A glutamate on a strand of this bacterial HIT domain-containing protein meets the antibody's CDR-H3 through several hydrogen bonds, with prolines, a methionine and an isoleucine forming nonpolar surfaces nearby. All structures and binding effects here are computed, not measured.

Target: MPYQYDDQNIFAKILRGEIPNQTVLETEHTLAFRDIAPKAPEHILVIPKGPYVALDHFCAEASDAEIVDFHRAVAEICKMIGAGPGDGGDGFRGITNAGENGVQEVPHYHLHILAGRPLGPMLLMR

Starting Fv: VH: QVQLQQSGPRLVRPSQTLSLTCAISGDSISRNFAYWSWIRQSPSRGLEWLGRTLYDGEFYNKYAVSVESRITVNPDTSRNQFTLQLNSVTPEDTALYYCARLPTLSRASADGFYWGQGTLVTVSS VL: QSALTQPASVSGSPGQSITISCTGTSSDGGRLNFVHWYQQHPDKAPKVLLYEVSKRASGVSSRFSGSKSGNTASLTISGLQAEDQADYHCQSFLSISRPVFGGGTKLTVL

Predicted complex (target, then binder):
Amino acid sequence: MPYQYDDQNIFAKILRGEIPNQTVLETEHTLAFRDIAPKAPEHILVIPKGPYVALDHFCAEASDAEIVDFHRAVAEICKMIGAGPGDGGDGFRGITNAGENGVQEVPHYHLHILAGRPLGPMLLMR
Amino acid sequence: QVQLQQSGPRLVRPSQTLSLTCAISGDSISRNFAYWSWIRQSPSRGLEWLGRTLYDGEFYNKYAVSVESRITVNPDTSRNQFTLQLNSVTPEDTALYYCARLPTLSRASADGFYWGQGTLVTVSS
Amino acid sequence: QSALTQPASVSGSPGQSITISCTGTSSDGGRLNFVHWYQQHPDKAPKVLLYEVSKRASGVSSRFSGSKSGNTASLTISGLQAEDQADYHCQSFLSISRPVFGGGTKLTVL
Repeated sequence: MPYQYDDQNIFAKILRGEIPNQTVLETEHTLAFRDIAPKAPEHILVIPKGPYVALDHFCAEASDAEIVDFHRAVAEICKMIGAGPGDGGDGFRGITNAGENGVQEVPHYHLHILAGRPLGPMLLMR
Repeated sequence: QVQLQQSGPRLVRPSQTLSLTCAISGDSISRNFAYWSWIRQSPSRGLEWLGRTLYDGEFYNKYAVSVESRITVNPDTSRNQFTLQLNSVTPEDTALYYCARLPTLSRASADGFYWGQGTLVTVSS
Repeated sequence: QSALTQPASVSGSPGQSITISCTGTSSDGGRLNFVHWYQQHPDKAPKVLLYEVSKRASGVSSRFSGSKSGNTASLTISGLQAEDQADYHCQSFLSISRPVFGGGTKLTVL
């Protein structure tokens, strides 16, 4: 089935100002804010302002301006926190989840930026 | 309420190891995402961050480049404290030493900053 | 040299407003969103006044305010009082794990 955006998800409410957020960066098309339940010493969520459910939906349907803005915002966030290896940082991990197998919990495209310690293997061992 | 109590010698001879202890009350050294830090202050250099340990399932250390070959910060969960060891000291290591609990970069809060009382350490013959 | 530059001293008379600057390099503008300000009276440990540019720590008077523009963060003290005489330090980060302090500013209340 094609993606259907449900505007009652928690990130849509944050974008409308109905729920507060601790903003790290806001651009014309992108909002970045702190995760309320962090999984690393630094845990930032980056979302497009437009109604995209997952990464593939965003990549297929967003305008060129939205796609550029999102990726420029990611670069700025990594610079702001000093995580980028190219700027002498210790590195970070970007994670996005889609659908059931990805264990996506909020149906609005978001990128996790995790940093501040060694983050372990890509997946936990069983 | 969180309190940090420092202890350790005030006089250390050149080439020896400076060792200081910071005892924590009202909080746990295993609190996630806190920088348990050592900072020193001298008239010539002002406040100078030396290093810290951070708990997230285990302890992760980071040190200032200027001292990283000589410094160790050791957490001790059983005593709820952390120590500074600075090897091979010289008179330039004479300073007022502080321990502190500082927030991570992106998680600062209105009551997230705590400092010990300070320990003046003199390095001389 | 410190990566964060503060004036060595500033002075003002009671009732005036003064501003203390904290300047990073041209590449530090984003990192100054995380700048903290500390007040330190003689023989006392530093005490946080402002965190993340402009947020007041618990119990801090509204006479203390903060801002940033480009690669410069500023602490402003309005209605200057005698007890404001102290050293003031800014702190930011060279990287996520490496805090850096400015050189410090001695405020004299005339």

Numbering is sequential along each chain. Antibody residues carry VH or VL; unlabelled ones, like that glutamate, E42, are the target's. Each variant builds on the reference, the best design so far.

## Variant 1

Computed against the starting reference, VH L54Y with VL G30F is strongly negative for binding. VH L54 in CDR-H2 rests on P41, and VL G30 in CDR-L1 grazes M80. Either new ring may crowd its site, but no reliable complex emerges.

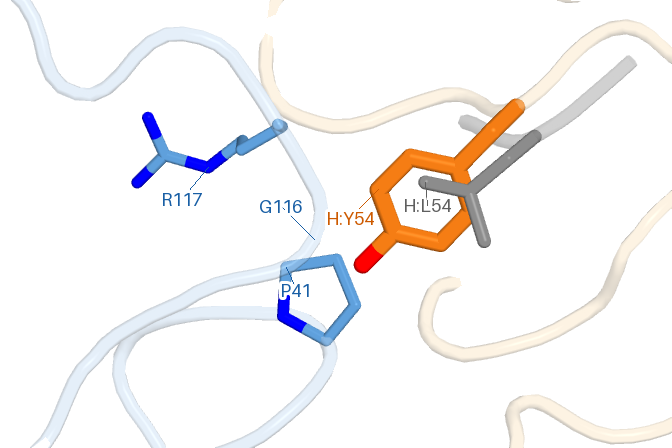
VH L54Y near P41 and R117, with the old side chain gray, the new orange and target residues blue. Dashes in these pictures mark polar contacts in a single prediction; a bond that most other predictions lack is treated as absent in the text.

## Variant 2

Predicted binding, given VH Y60F and VH L105Y, drops. In CDR-H2, VH F60 keeps its contacts with R117 and P118. VH Y105 in CDR-H3 reaches beyond I81 to M80, but VL F34 loses I81 and VH T104 loses its hydrogen bond to P41, suggesting that the ring displaces neighbours.

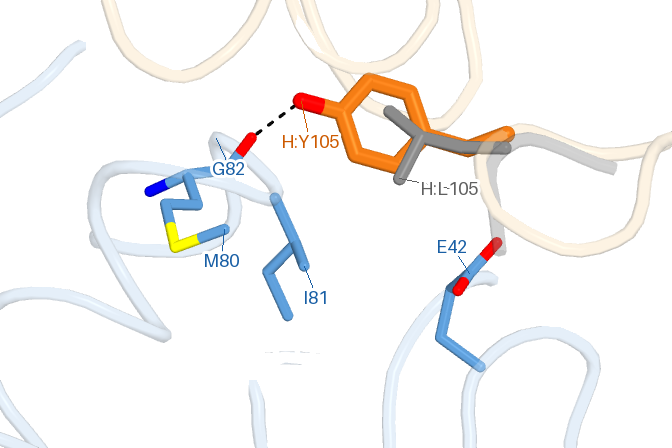
VH L105Y beside E42, M80 and I81.

## Variant 3

The modelled outcome of VH L105I with VH S106G is a large loss of binding. Both original residues hydrogen-bond to E42. Glycine removes the serine hydroxyl and may loosen the loop, though the variant cannot be placed reliably.

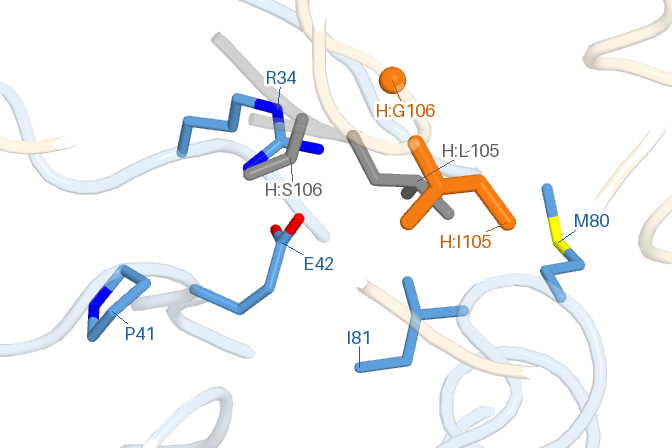
VH L105I and VH S106G near R34, E42 and I81.

## Variant 4

Against the reference, VH L54W with VH S106H computes as strongly negative. No dependable structure results. Large rings may fit poorly where leucine touches P41 or where the small serine bonds to E42.

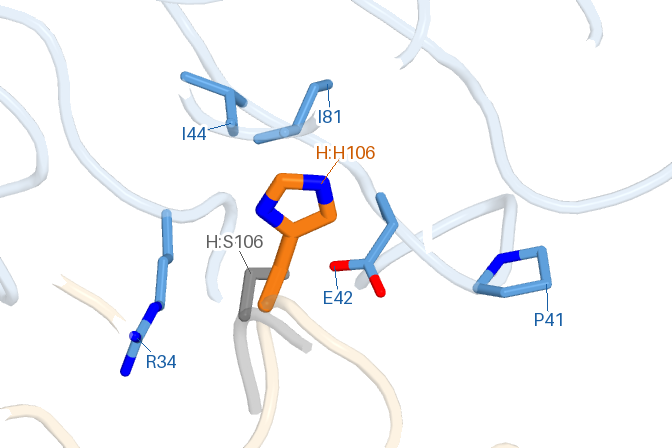
VH S106H, overlaid on the reference pose, near R34 and E42.

## Variant 5

With VH D56E and VL R31N, expected binding falls sharply. VH D56 forms a salt bridge with R117, while VL R31 bonds to the K79 backbone and lies against M80. A longer acid or shorter donor could spoil these pairings, but the new arrangement is uncertain.

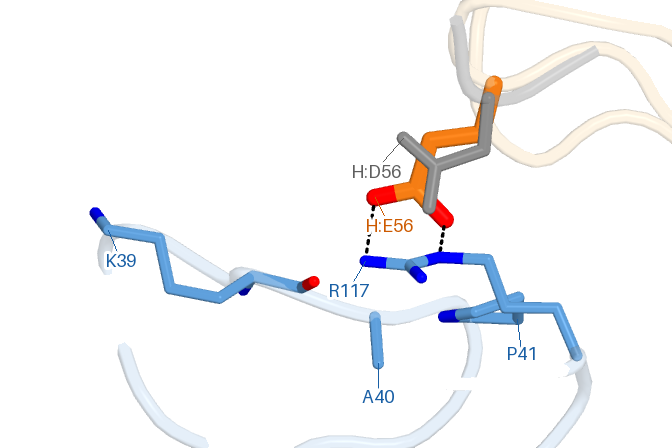
VH D56E near K39 and R117.

## Variant 6

The predicted outcome of VH L105I with VH R107Q is a gain in binding, and both mutations enter the reference. Isoleucine keeps the E42 hydrogen bond and the I81 contact while adding packing against E42; glutamine only brushes P38, where arginine rested. The added packing may explain the gain, and tolerance of isoleucine points to VH S106G as the trouble in variant 3.

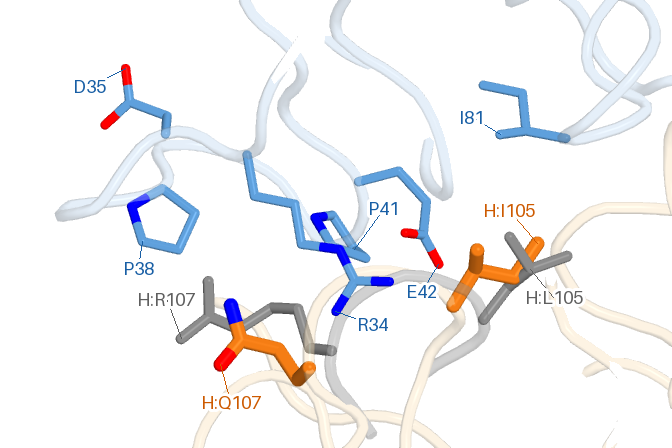
VH R107Q and VH L105I near P38, E42 and I81.

## Variant 7

Computed against the new reference, VH R31N with VH T104L is negative for binding. Neither residue at VH 31 contacts the target steadily. VH L104 still touches P41 but lacks a hydroxyl to bond to its backbone, a plausible cost even though VH Q107 picks up such a bond.

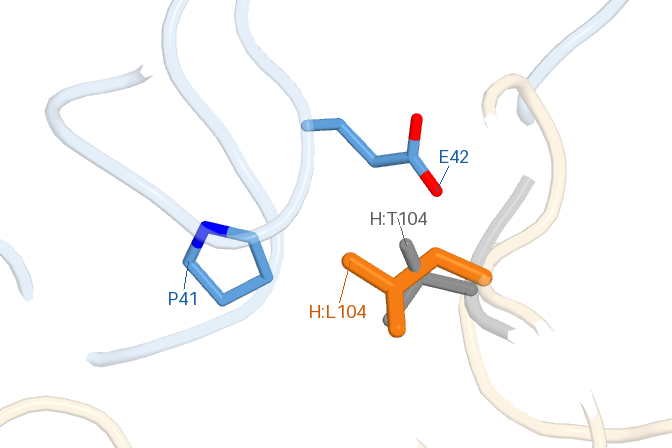
VH T104L beside P41 and E42.

## Variant 8

Modelled binding, given VH Y60Q and VL F34G, drops steeply. One original ring covers R117 and P118, the other M80 and I81. Removing them probably sacrifices buried surface, although no trustworthy pose confirms this.

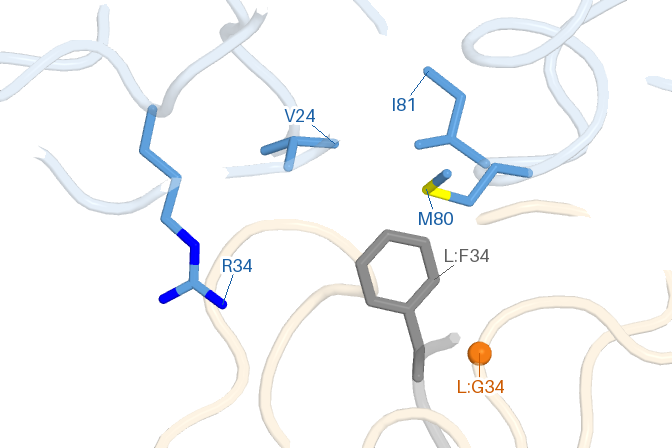
VL F34G near M80 and I81.

## Variant 9

The expected outcome of VL G30R with VL I96R is stronger binding, and both are carried forward. Where glycine offered almost nothing, VL R30 lies along helix residues E76, K79 and M80, pairing with E76 despite the positive K79. In CDR-L3, VL R96 trades isoleucine's contacts around I81 for a D90 salt bridge and a bond to the G88 backbone. Complementing either acid, or both, likely helps.

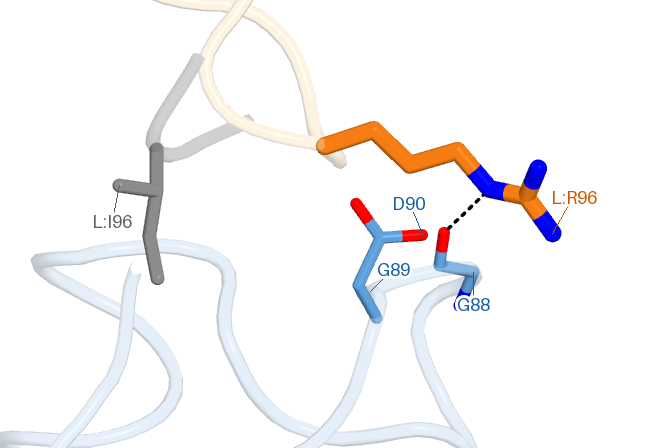
VL I96R near G88 and D90, with the old binder overlaid on the new pose.

## Variant 10

Relative to the reference, VH Q107R with VL L94R computes as flat, and neither is kept. VH R107 swaps a backbone partner, P41, for D35 and H43, but approaches the like-charged R34, which loses its bonds to VL E52 and VH S106. These changes may cancel. VL 94 makes no steady contact either way.

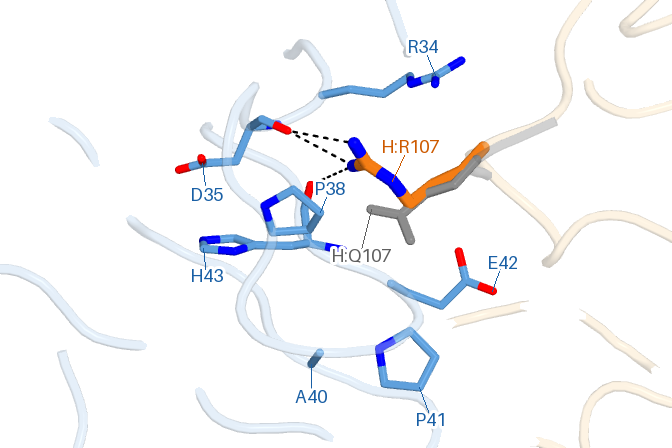
VH Q107R near R34, D35 and H43.

## Variant 11

Given VH T104R and VL R96I, predicted binding falls far. VH R104 preserves threonine's contacts with P41, whereas VL I96 returns to I81 and abandons G88 and D90. VH A108 also loses its bond to R34. The missing salt bridge is a likely contributor, though arginine's bulk at VH 104 may matter too.

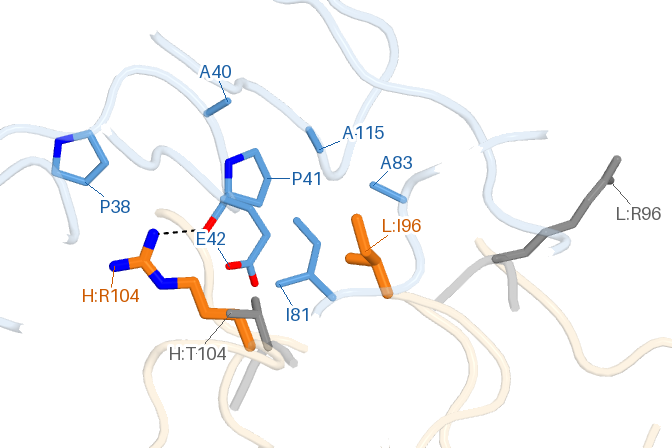
VL R96I and VH T104R near P41, E42 and I81, with the old binder overlaid on the new pose.

## Variant 12

The computed outcome of VH Q107R with VL P99L is a gain in binding, so both join the reference. VH R107 again bonds to the D35 and H43 backbones, this time leaving the salt bridge between R34 and VL E52 intact. VL 99 has no steady target contact as proline or leucine; it might reshape CDR-L3, but the contacts do not establish its role.

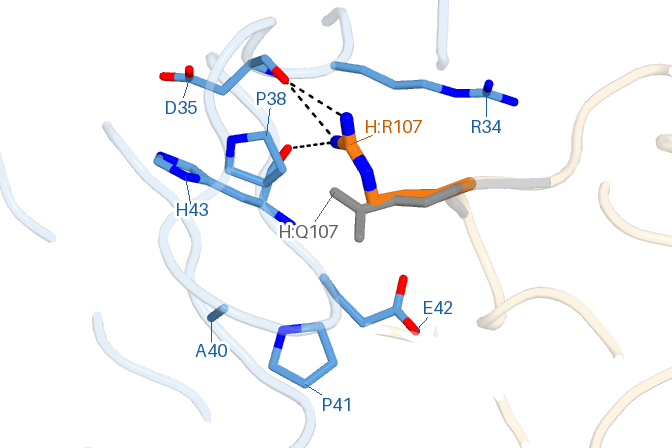
VH Q107R near R34, D35 and H43.

## Variant 13

Modelled against this reference, VH S106H with VL E52Q is strongly negative. Serine's hydroxyl bond to E42 and glutamate's charge opposite R34 both go, and no convincing complex remains. Histidine at VH 106 now features in two large losses, suggesting limited room, though it never appears alone.

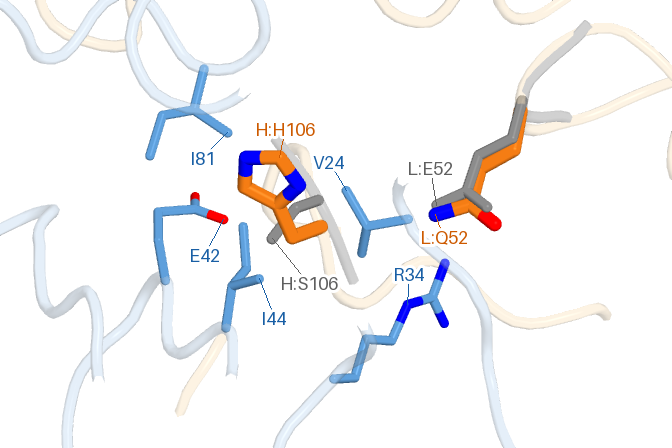
VH S106H and VL E52Q, overlaid on the reference pose, near R34 and E42.

## Variant 14

Expected binding, given VH I105K and VH A108W, drops sharply. Lysine brings charge to a contact with nonpolar I81, and tryptophan adds bulk where alanine's backbone bonds to R34. Either could disrupt CDR-H3; the resulting pose is unclear.

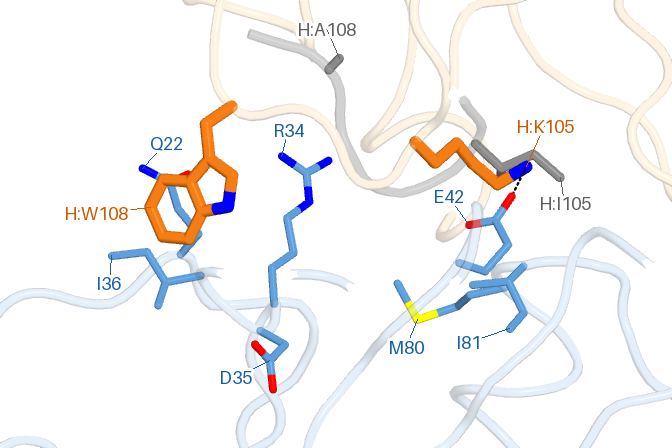
VH I105K and VH A108W near R34, E42 and I81.

## Variant 15

The predicted outcome of VL R30G with VL F34Y is a loss of binding. Glycine gives up the helix contacts, including the E76 salt bridge, while the more polar VL Y34 keeps M80 but loses I81. Both may contribute.

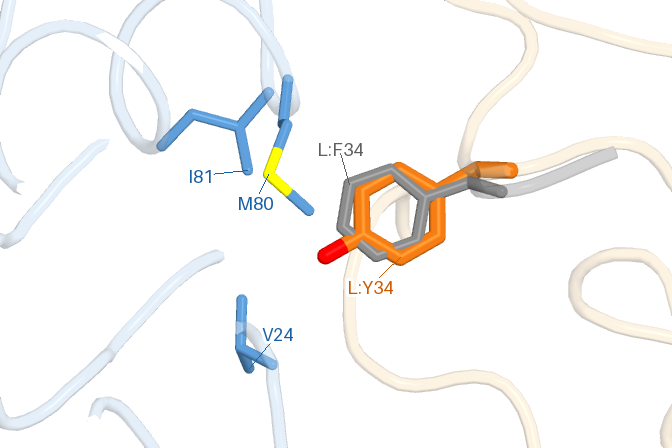
VL F34Y near M80 and I81.

## What the target wants

Variant 12 is the best overall, predicted to bind far better than the start. It carries VH L105I, VL G30R, VL I96R and VL P99L, with VH R107 restored.

Final Fv: VH: QVQLQQSGPRLVRPSQTLSLTCAISGDSISRNFAYWSWIRQSPSRGLEWLGRTLYDGEFYNKYAVSVESRITVNPDTSRNQFTLQLNSVTPEDTALYYCARLPTISRASADGFYWGQGTLVTVSS VL: QSALTQPASVSGSPGQSITISCTGTSSDGRRLNFVHWYQQHPDKAPKVLLYEVSKRASGVSSRFSGSKSGNTASLTISGLQAEDQADYHCQSFLSRSRLVFGGGTKLTVL

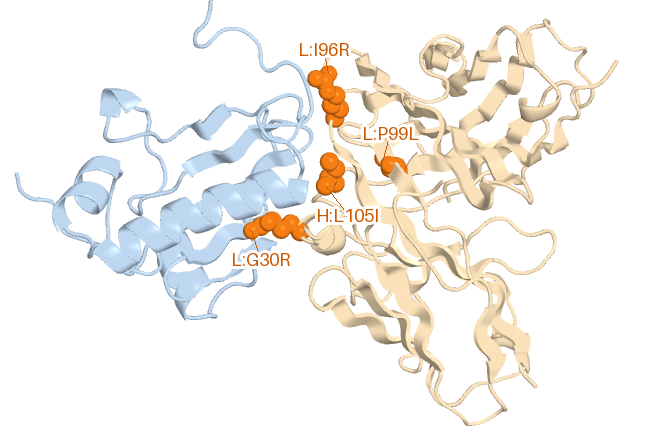
The final complex, target pale blue and binder pale orange, with side chains that differ from the start as orange spheres.

The predictions favor a CDR-H3 with small hydroxyl residues at VH 104 and VH 106 for P41 and E42, a branched hydrophobe at VH 105 against I81, and a compact VH 108. Around it, they favor aromatics, VH Y60 on R117 and P118 and VL F34 on M80 and I81, and complementary charges: VL R30 for E76, VL R96 for D90, VL E52 for R34 and VH D56 for R117.

They disfavor large rings at VH 54 or crowded into CDR-H3, loss of that loop's hydroxyls, and removal of the aromatic contacts or salt bridges. Because the mutations come in pairs, each single-position preference remains an inference.